A proline, its side chain closed into a ring, sits in a loop just beyond a helix of homoserine kinase from Streptococcus pneumoniae. It marks one edge of the site that our 63-residue minibinder covers.

Target sequence: MKIIVPATSANIGPGFDSVGVAVTKYLQIEVCEERDEWLIEHQIGKWIPHDERNLLLKIALQIVPDLQPRRLKMTSDVPLARGLGSSSSVIVAGIELANQLGQLNLSDHEKLQLATKIEGHPDNVAPAIYGNLVIASSVEGQVSAIVADFPECDFLAYIPNYELRTRDSRSVLPKKLSYKEAVAASSIANVAVAALLAGDMVTAGQAIEGDLFHERYRQDLVREFAMIKQVTKENGAYATYLSGAGPTVMVLASHDKMPIIKAELEKQPFKGKLHDLRVDTQGVRVEAK

Starting binder: MSDRELAEMYRQQLAAATQRFVAAKRRRRRNGGSSRSDRAVRAAFEEFLDALEDYMEALDKLQ

Structure prediction before any mutation:
């Protein structure tokens, strides 16, 4: 069997630690023959373990400690530490591995509760599980989620050639907001979510770019962000936003505007790469092969 | 009790909670859905989550 988990783009402006969307990059786990000891074959990185120290197996064996060891093949086009939910996709894949091999028969909501308990917040794991646009909260151990279609628009990801760890990106955030600033930030988040659900991409894009929670403090960590935002705004994009903790920059635009935007970005002396992405509507799934 | 002994105790409690959770799901499936069987499955899942949290915490102490 093969387990497939999409990458995710979290926050989407002011939806900090709450909102995310599944996108068409994938982590895949092929479950192969039984063994005496676990083996995970991959080409993801020199320092990524091939045994039970691998995060995938740590997660699966925490959930069902007595699983029969197997050979696993892991492949991924989800870049590490780029703000596309790589670690969250691994956590969801580990949950699904335990679910399948342990015959737990978990519902999607049960998977979300597990994933949020392990990760600490639902913004990447929720769309990795459900697909689509997901608005979720986790407050005092209580997890709620709404799954919705993402409005018609094109996605273009600029993926820098450098990493940015979530810890480092969080370290530049203020320790507190004033009550007045927090209320303002909350109102912008409400407009962003409501506009997305209503299919109003013009209003959504303005609210997405108006984030007061994290993006105003993080944007300087991404060298290319200001120039990308300038070029895309001049060419009619709905929004340009920091994907998750970064450094990936996501551009949202209409289908007729996106080719122009992409051409203008290709003229820039950027060292990263542009990727056309779409919304993944399935989330985590298991295929017989 | 040593950290290894505590981790093994929590591993065993997790295995037992997992078995009760799977059994509750099988009973609901055999008997059809009802508010009572839905509550039993939710309660068993909550016990499973609590046992998992205890086991994860015990594993962290072994590192």
């Amino acid at each position: 069997m093969k387990i497939i988990v999409p990458a995710t783009s979290a926050n989407i402006g002011p939806g900090f630690d709450s909102v995310g969307v599944a996108v068409t990059k994938y982590l895949q786990i092929e479950v192969c023959e039984e063994r005496d000891e676990w083996l995970i074959e991959h080409q993801i990185g020199k320092w990524i373990p091939h045994d039970e120290r691998n995060l995938l197996l740590k997660i699966a064996l925490q959930i069902v400690p007595d699983l029969q060891p197997r050979r696993l093949k892991m492949t991924s086009d989800v870049p590490l530490a780029r703000g596309l939910g790589s670690s969250s996709s691994v956590i969801v894949a580990g949950i699904e591995l335990a679910n399948q091999l342990g015959q737990l028969n978990l519902s999607d909501h049960e998977k979300l509760q597990l994933a949020t308990k392990i990760e600490g917040h639902p913004d990447n794991v929720a769309p990795a599980i459900y697909g689509n646009l997901v608005i979720a909260s986790s407050v005092e151990g209580q997890v709620s989620a709404i799954v919705a279609d993402f409005p018609e628009c094109d996605f273009l990801a600029y993926i820098p050639n450098y990493e940015l760890r979530t810890r480092d990106s969080r370290s530049v955030l203020p320790k507190k907001l004033s009550y007045k600033e927090a209320v303002a930030a909350s109102s912008i988040a409400n407009v962003a979510v409501a506009a997305l659900l209503a299919g109003d991409m013009v209003t959504a894009g303005q609210a997405i770019e108006g984030d007061l929670f994290h993006e105003r403090y993080r944007q300087d960590l991404v060298r290319e962000f200001a120039m990308i935002k300038q070029v895309t705004k001049e060419n009619g994009a709905y929004a340009t936003y920091l994907s998750g903790a970064g450094p990936t920059v996501m551009v949202l635009a209409s289908h007729d505007k996106m080719p122009i935007i992409k051409a203008e970005l290709e003229k820039q002396p950027f060292k990263g790469k542009l990727h056309d992405l779409r919304v993944d509507t399935q989330g985590v799934r298991v295929e017989a092969k | 009790m040593s950290d290894r002994e505590l981790a093994e105790m929590y591993r065993q409690q997790l295995a037992a909670a997992t078995q009760r959770f799977v059994a509750a799901k099988r009973r609901r499936r055999r008997n059809g859905g009802s508010s009572r069987s839905d509550r039993a499955v939710r309660a068993a899942f909550e016990e499973f989550l609590d046992a998992l949290e205890d086991y994860m915490e015990a594993l962290d102490k072994l590192q």

None of these binders has been made or tested; every structure and outcome is computed.

The proline is the target's P65. Nearby, one target helix presents Q62 and I63, and another presents E110, Q113, L114, K117 and I118, with L104, N105 and L106 in the loop before it. The binder lays two helices across this surface. Each round mutates the reference, meaning the best design so far. Mutations always refer to the binder.

## Round 1: R11S, L14Q, E53Y, M56K

The binder's R11 and L14 rest against target P65, and R11 also forms a salt bridge with D66. Binder E53 pairs with target K117, while M56 grazes Q62 and I118. Carrying these mutations, the binder is probably much weaker than the reference.

Q14 keeps the proline contact and hydrogen-bonds to the backbone of target I63, and Y53 leans on K117. But both salt bridges are gone, and S11 and K56 scarcely reach the target. These losses may add up, though we cannot apportion them.

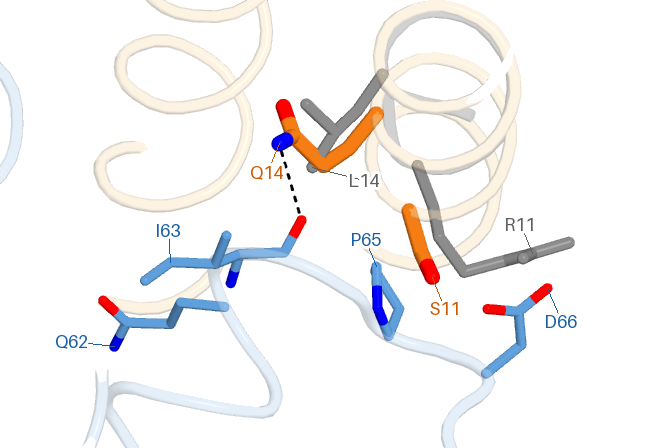
L14Q and R11S beside target Q62, I63, P65 and D66, with old side chains gray, new ones orange and target residues blue. In every panel, a dashed line is a polar contact in that particular model; only those that persist from model to model count as bonds in the text.

## Round 2: F21V, A40D, A51S, M56R

Binder F21 lies against target L106 and E110. A40 and A51 have no lasting contact, and M56 only a faint one. Predicted engagement of the target wanes.

R56 hydrogen-bonds to target Q62 and packs against it and I118, but V21, D40 and S51 hold nothing. Valine is probably too short to replace the aromatic ring, which could outweigh any gain elsewhere.

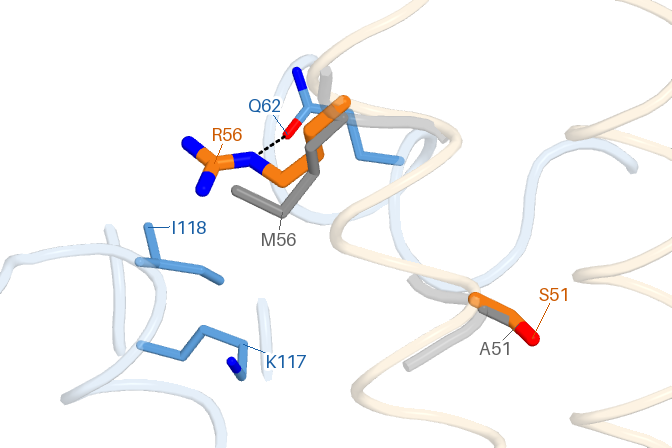
M56R and A51S, shown with target Q62, K117 and I118.

## Round 3: L14V, V41I, F45N, Q63R

Binder L14 touches target P65, and F45 covers E110 and Q113. V41 only brushes E110, and the binder's Q63 has no steady partner. With these mutations, the binder likely ranks far below the reference.

No reliable bound arrangement emerges, so we cannot read new contacts. Shrinking both L14 and F45 plausibly removes support at separate parts of the site.

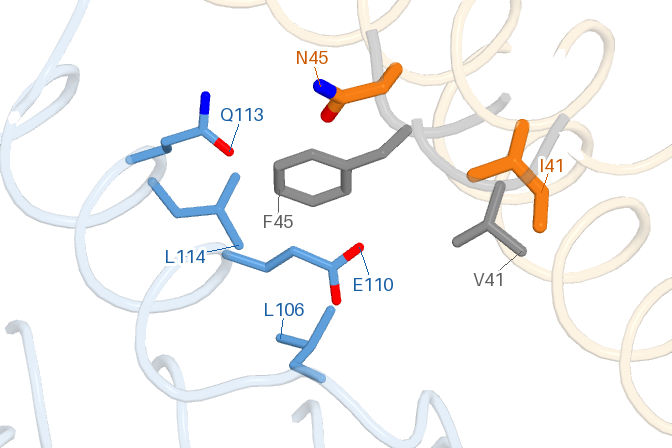
F45N and V41I, shown with target L106, E110, Q113 and L114.

## Round 4: L14V, F45I, L52N, L59Y

Besides L14 and F45, this round changes binder L52, which sits against target Q62 and I63, and binder L59, which grazes Q62. Versus the reference, the variant is predicted to bind far worse.

Again its placement is uncertain. Polar asparagine seems a poor partner for target I63, but the other mutations could contribute as much.

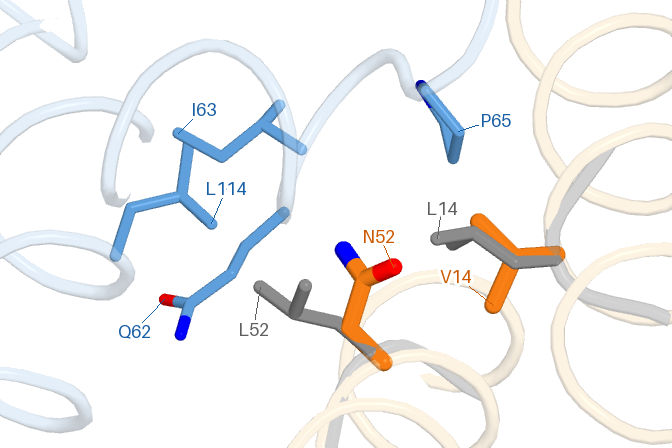
L52N and L14V near target Q62, I63, P65 and L114, with the variant laid onto the earlier design's pose.

## Round 5: L14H

Leucine 14, on the binder's first helix, offers target P65 a purely nonpolar contact. The predicted outcome of L14H is a gain in binding, and this becomes the reference.

H14 hydrogen-bonds to the backbone of target I63. Backbone carbonyls near a helix end often lack partners, which may explain the gain, even as the R11 salt bridge and binder F48's packing on target L114 fade. Q14 bonded to the same backbone in round 1, but its companion mutations obscured its worth.

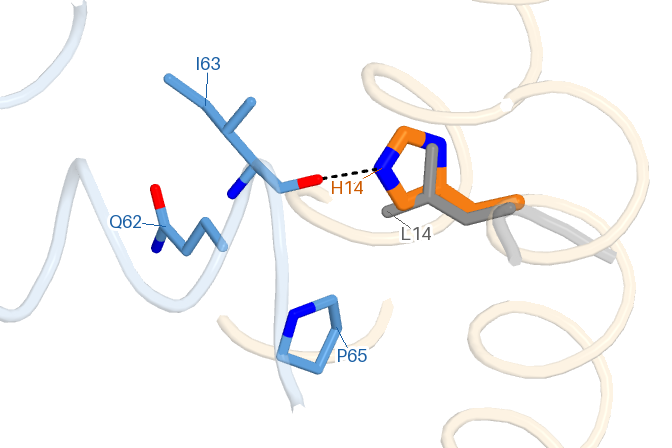
L14H beside target Q62, I63 and P65.

## Round 6: M56Q

In the new reference, M56 on the binder's second helix packs against target Q62. Carrying M56Q, the binder is probably weaker.

Q56 hardly meets Q62, apparently giving up methionine's packing without earning a hydrogen bond. Elsewhere, R11 regains its salt bridge and H14 bonds to the backbone of target Q62, but these do not compensate.

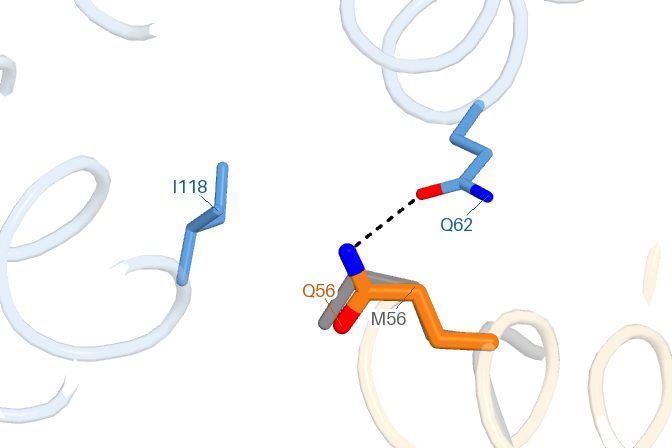
M56Q beside target Q62 and I118.

## Round 7: F45M, F48D, L52A, M56R

These positions run along the binder's second helix. F45 covers target E110 and Q113, F48 lightly touches I63 and L114, L52 meets Q62 and I63, and M56 meets Q62. Predicted engagement falls sharply.

The variant finds no dependable placement. Cutting back L52 while putting a negative charge near target I63 and L114 probably spoils the nonpolar middle of the interface.

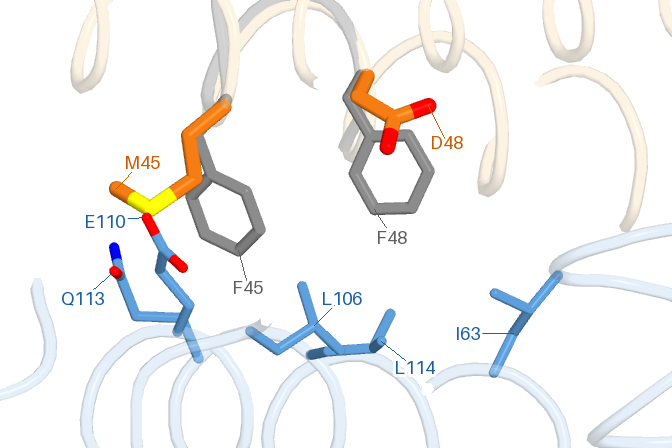
F45M and F48D near target I63, E110, Q113 and L114, with the variant laid onto the earlier design's pose.

## Round 8: M56R

Here the binder's M56, resting on target Q62, changes alone. With M56R, the binder likely ranks above the reference, and it takes over that role.

R56 hydrogen-bonds to Q62 and packs against both Q62 and I118. Arginine's length and broad polar tip seem to fit where glutamine and lysine made only glancing contact. The losses in rounds 2 and 7 therefore probably came from the accompanying mutations.

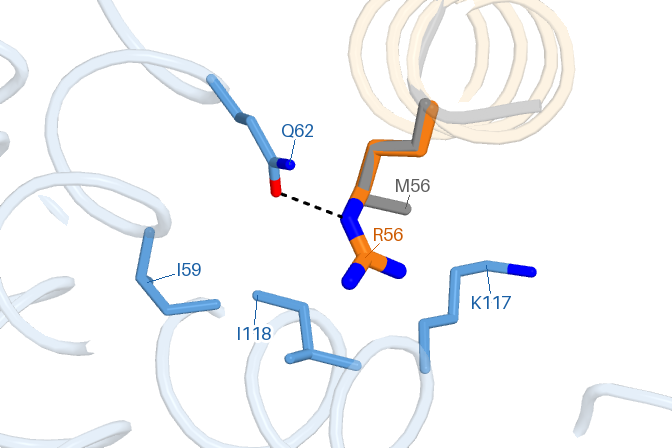
M56R among target I59, Q62, K117 and I118.

## Round 9: L49F

Binder L49 lies against target L114 and K117. Versus the reference, L49F is predicted to bind about equally well, so leucine stays.

F49 keeps both contacts and adds target Q113, while binder F48 settles against L114. There is room for a ring here, but leucine may already supply the packing that matters.

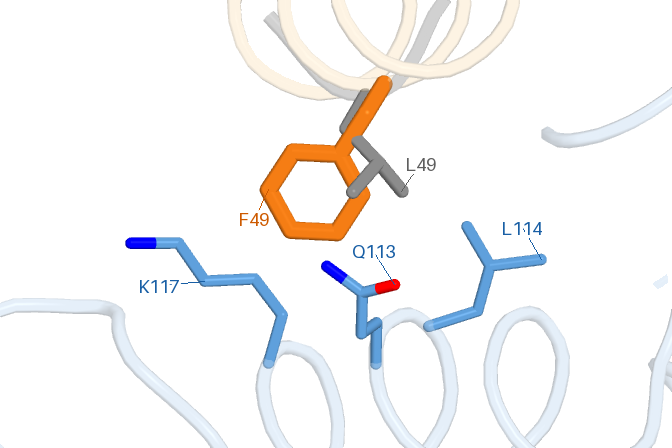
L49F beside target Q113, L114 and K117.

## Round 10: Y10R, A15I, D38Q, E46Q

None of these four binder residues has a steady hold on the target. The computed outcome is a gain in binding, and all four mutations pass into the reference.

Only I15 makes a new contact, against target P65, although binder F48 also packs against L114. Extra nonpolar cover for the proline is an attractive explanation. However, the other mutations make the binder more positive, and nothing separates these effects.

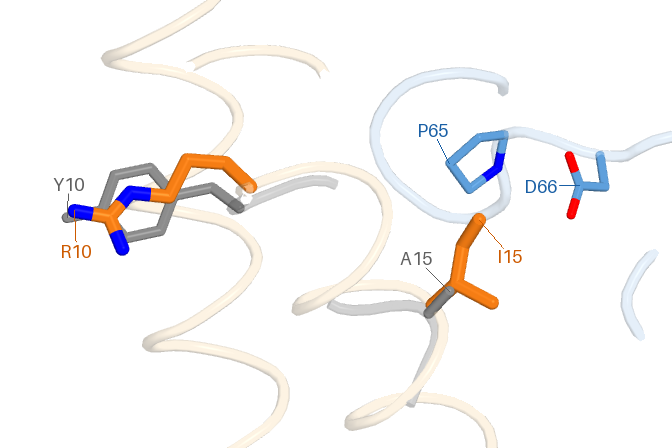
A15I and Y10R, shown with target P65 and D66.

## Round 11: I15M

Binder I15 now rests on target P65. Carrying I15M, the binder is probably about as strong as the reference, which keeps isoleucine.

M15 touches P65 and extends to D66. Either nonpolar side chain appears adequate for the proline, and reaching the aspartate adds no evident benefit.

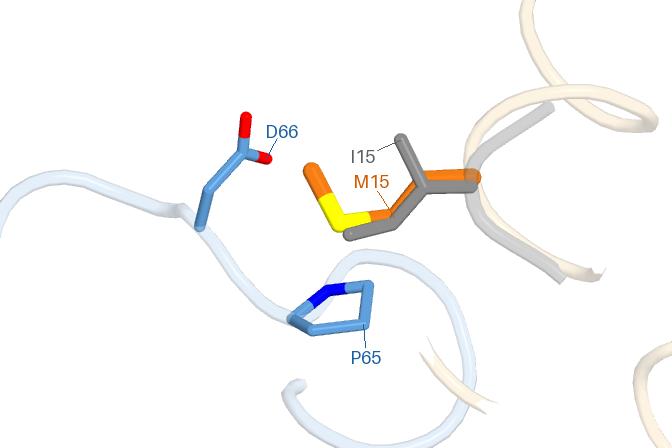
I15M beside target P65 and D66.

## Round 12: E53V

Binder E53 packs against target K117 and forms a salt bridge with it. Predicted engagement persists essentially unchanged with E53V, and the reference stands.

V53 only skims K117, and binder L49 loses its contact with that lysine too. Surface salt bridges compete with water, so this one may contribute little. Its loss alone is thus unlikely to explain round 1.

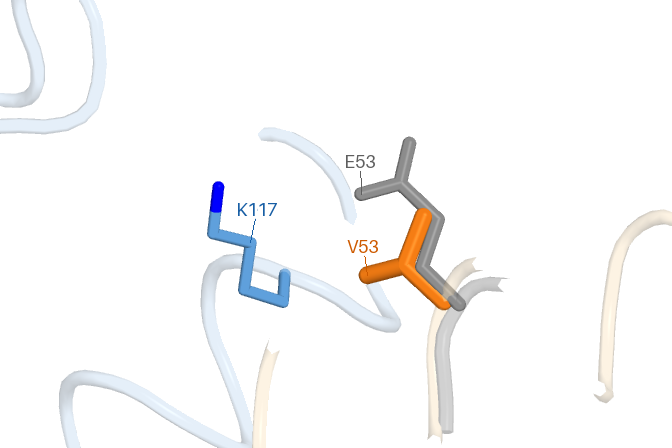
E53V beside target K117.

## Round 13: F45M, L49I, L52K, Q63S

Binder F45 covers target E110 and Q113, L49 meets L114 and K117, and L52 meets Q62 and I63. The binder's Q63 has no steady contact. With these mutations, the binder likely ranks far below the reference.

M45 and K52 keep the old contacts and add target L114, whereas I49 retains only K117 and S63 holds nothing. Binder F48 leaves target I63, and both the R56 hydrogen bond and the E53 salt bridge disappear. Lysine's charge beside I63 and L114 is a plausible cost, though it is not tested alone.

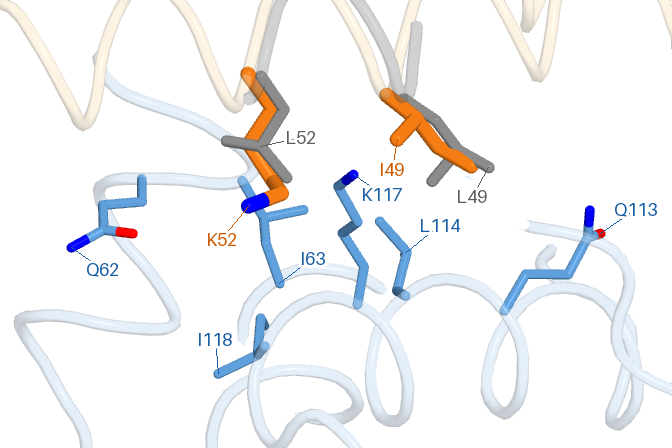
L52K and L49I among target Q62, I63, L114, K117 and I118.

## Round 14: I15R, K25F, L52W, L59A

Binder I15 rests on target P65, while K25 hydrogen-bonds to the N105 backbone and pairs with E110. Binder L52 meets target Q62 and I63, and binder L59 meets Q62. Versus the reference, this variant is predicted to bind far worse.

R15 and A59 lose their hold. F25 lies against target L104, L106 and E110 but cannot make lysine's polar bonds. W52 touches I118 in place of I63, binder F48 also leaves I63, and R56 loses its hydrogen bond. Tryptophan may be too bulky, but any of these changes could matter.

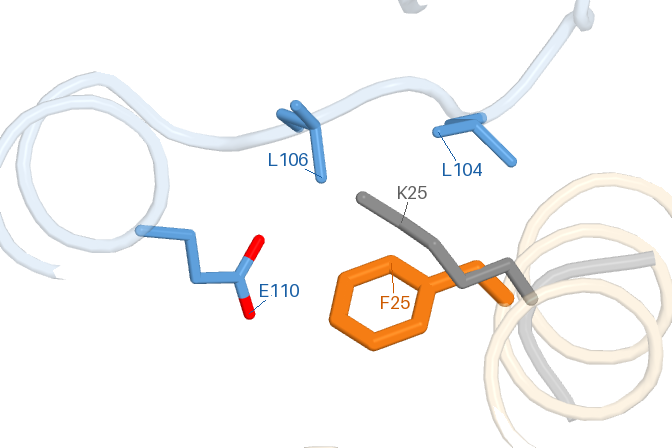
K25F beside target L104, L106 and E110, with the old binder laid onto the new pose.

## What the target wants

The best design comes from round 10 and carries Y10R, L14H, A15I, D38Q, E46Q and M56R. It is predicted to bind far better than the start, with a confidently modelled interface.

Final binder: MSDRELAEMRRQQHIAATQRFVAAKRRRRRNGGSSRSQRAVRAAFQEFLDALEDYREALDKLQ

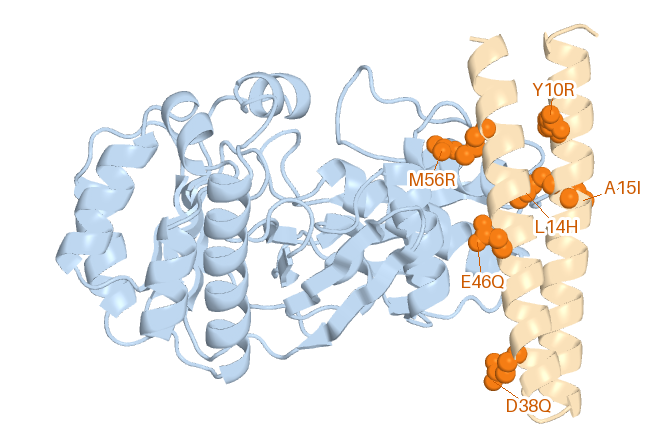
The final complex, with the target pale blue, the binder pale orange and side chains that differ from the start as orange spheres.

The predictions most clearly favor two polar side chains on the binder: histidine at 14, bonding to the backbone of target Q62 and I63, and arginine at 56, bonding to Q62 while lying against I118. Isoleucine or methionine at 15 suits target P65.

They also favor keeping the binder's nonpolar face: F21 against target L106 and E110, F45 against E110 and Q113, F48 and L52 over I63, and leucine or phenylalanine at 49 against L114. Binder K25 complements target N105 and E110, while Y55 and L59 flank Q62. Binder E53's salt bridge appears dispensable.

Avoid glutamine at binder position 56, and be wary of shrinking the aromatic residues, introducing charge at 48 or 52, or removing K25. Every variant that replaces F45 or L52 is predicted to bind far worse, although always alongside other mutations.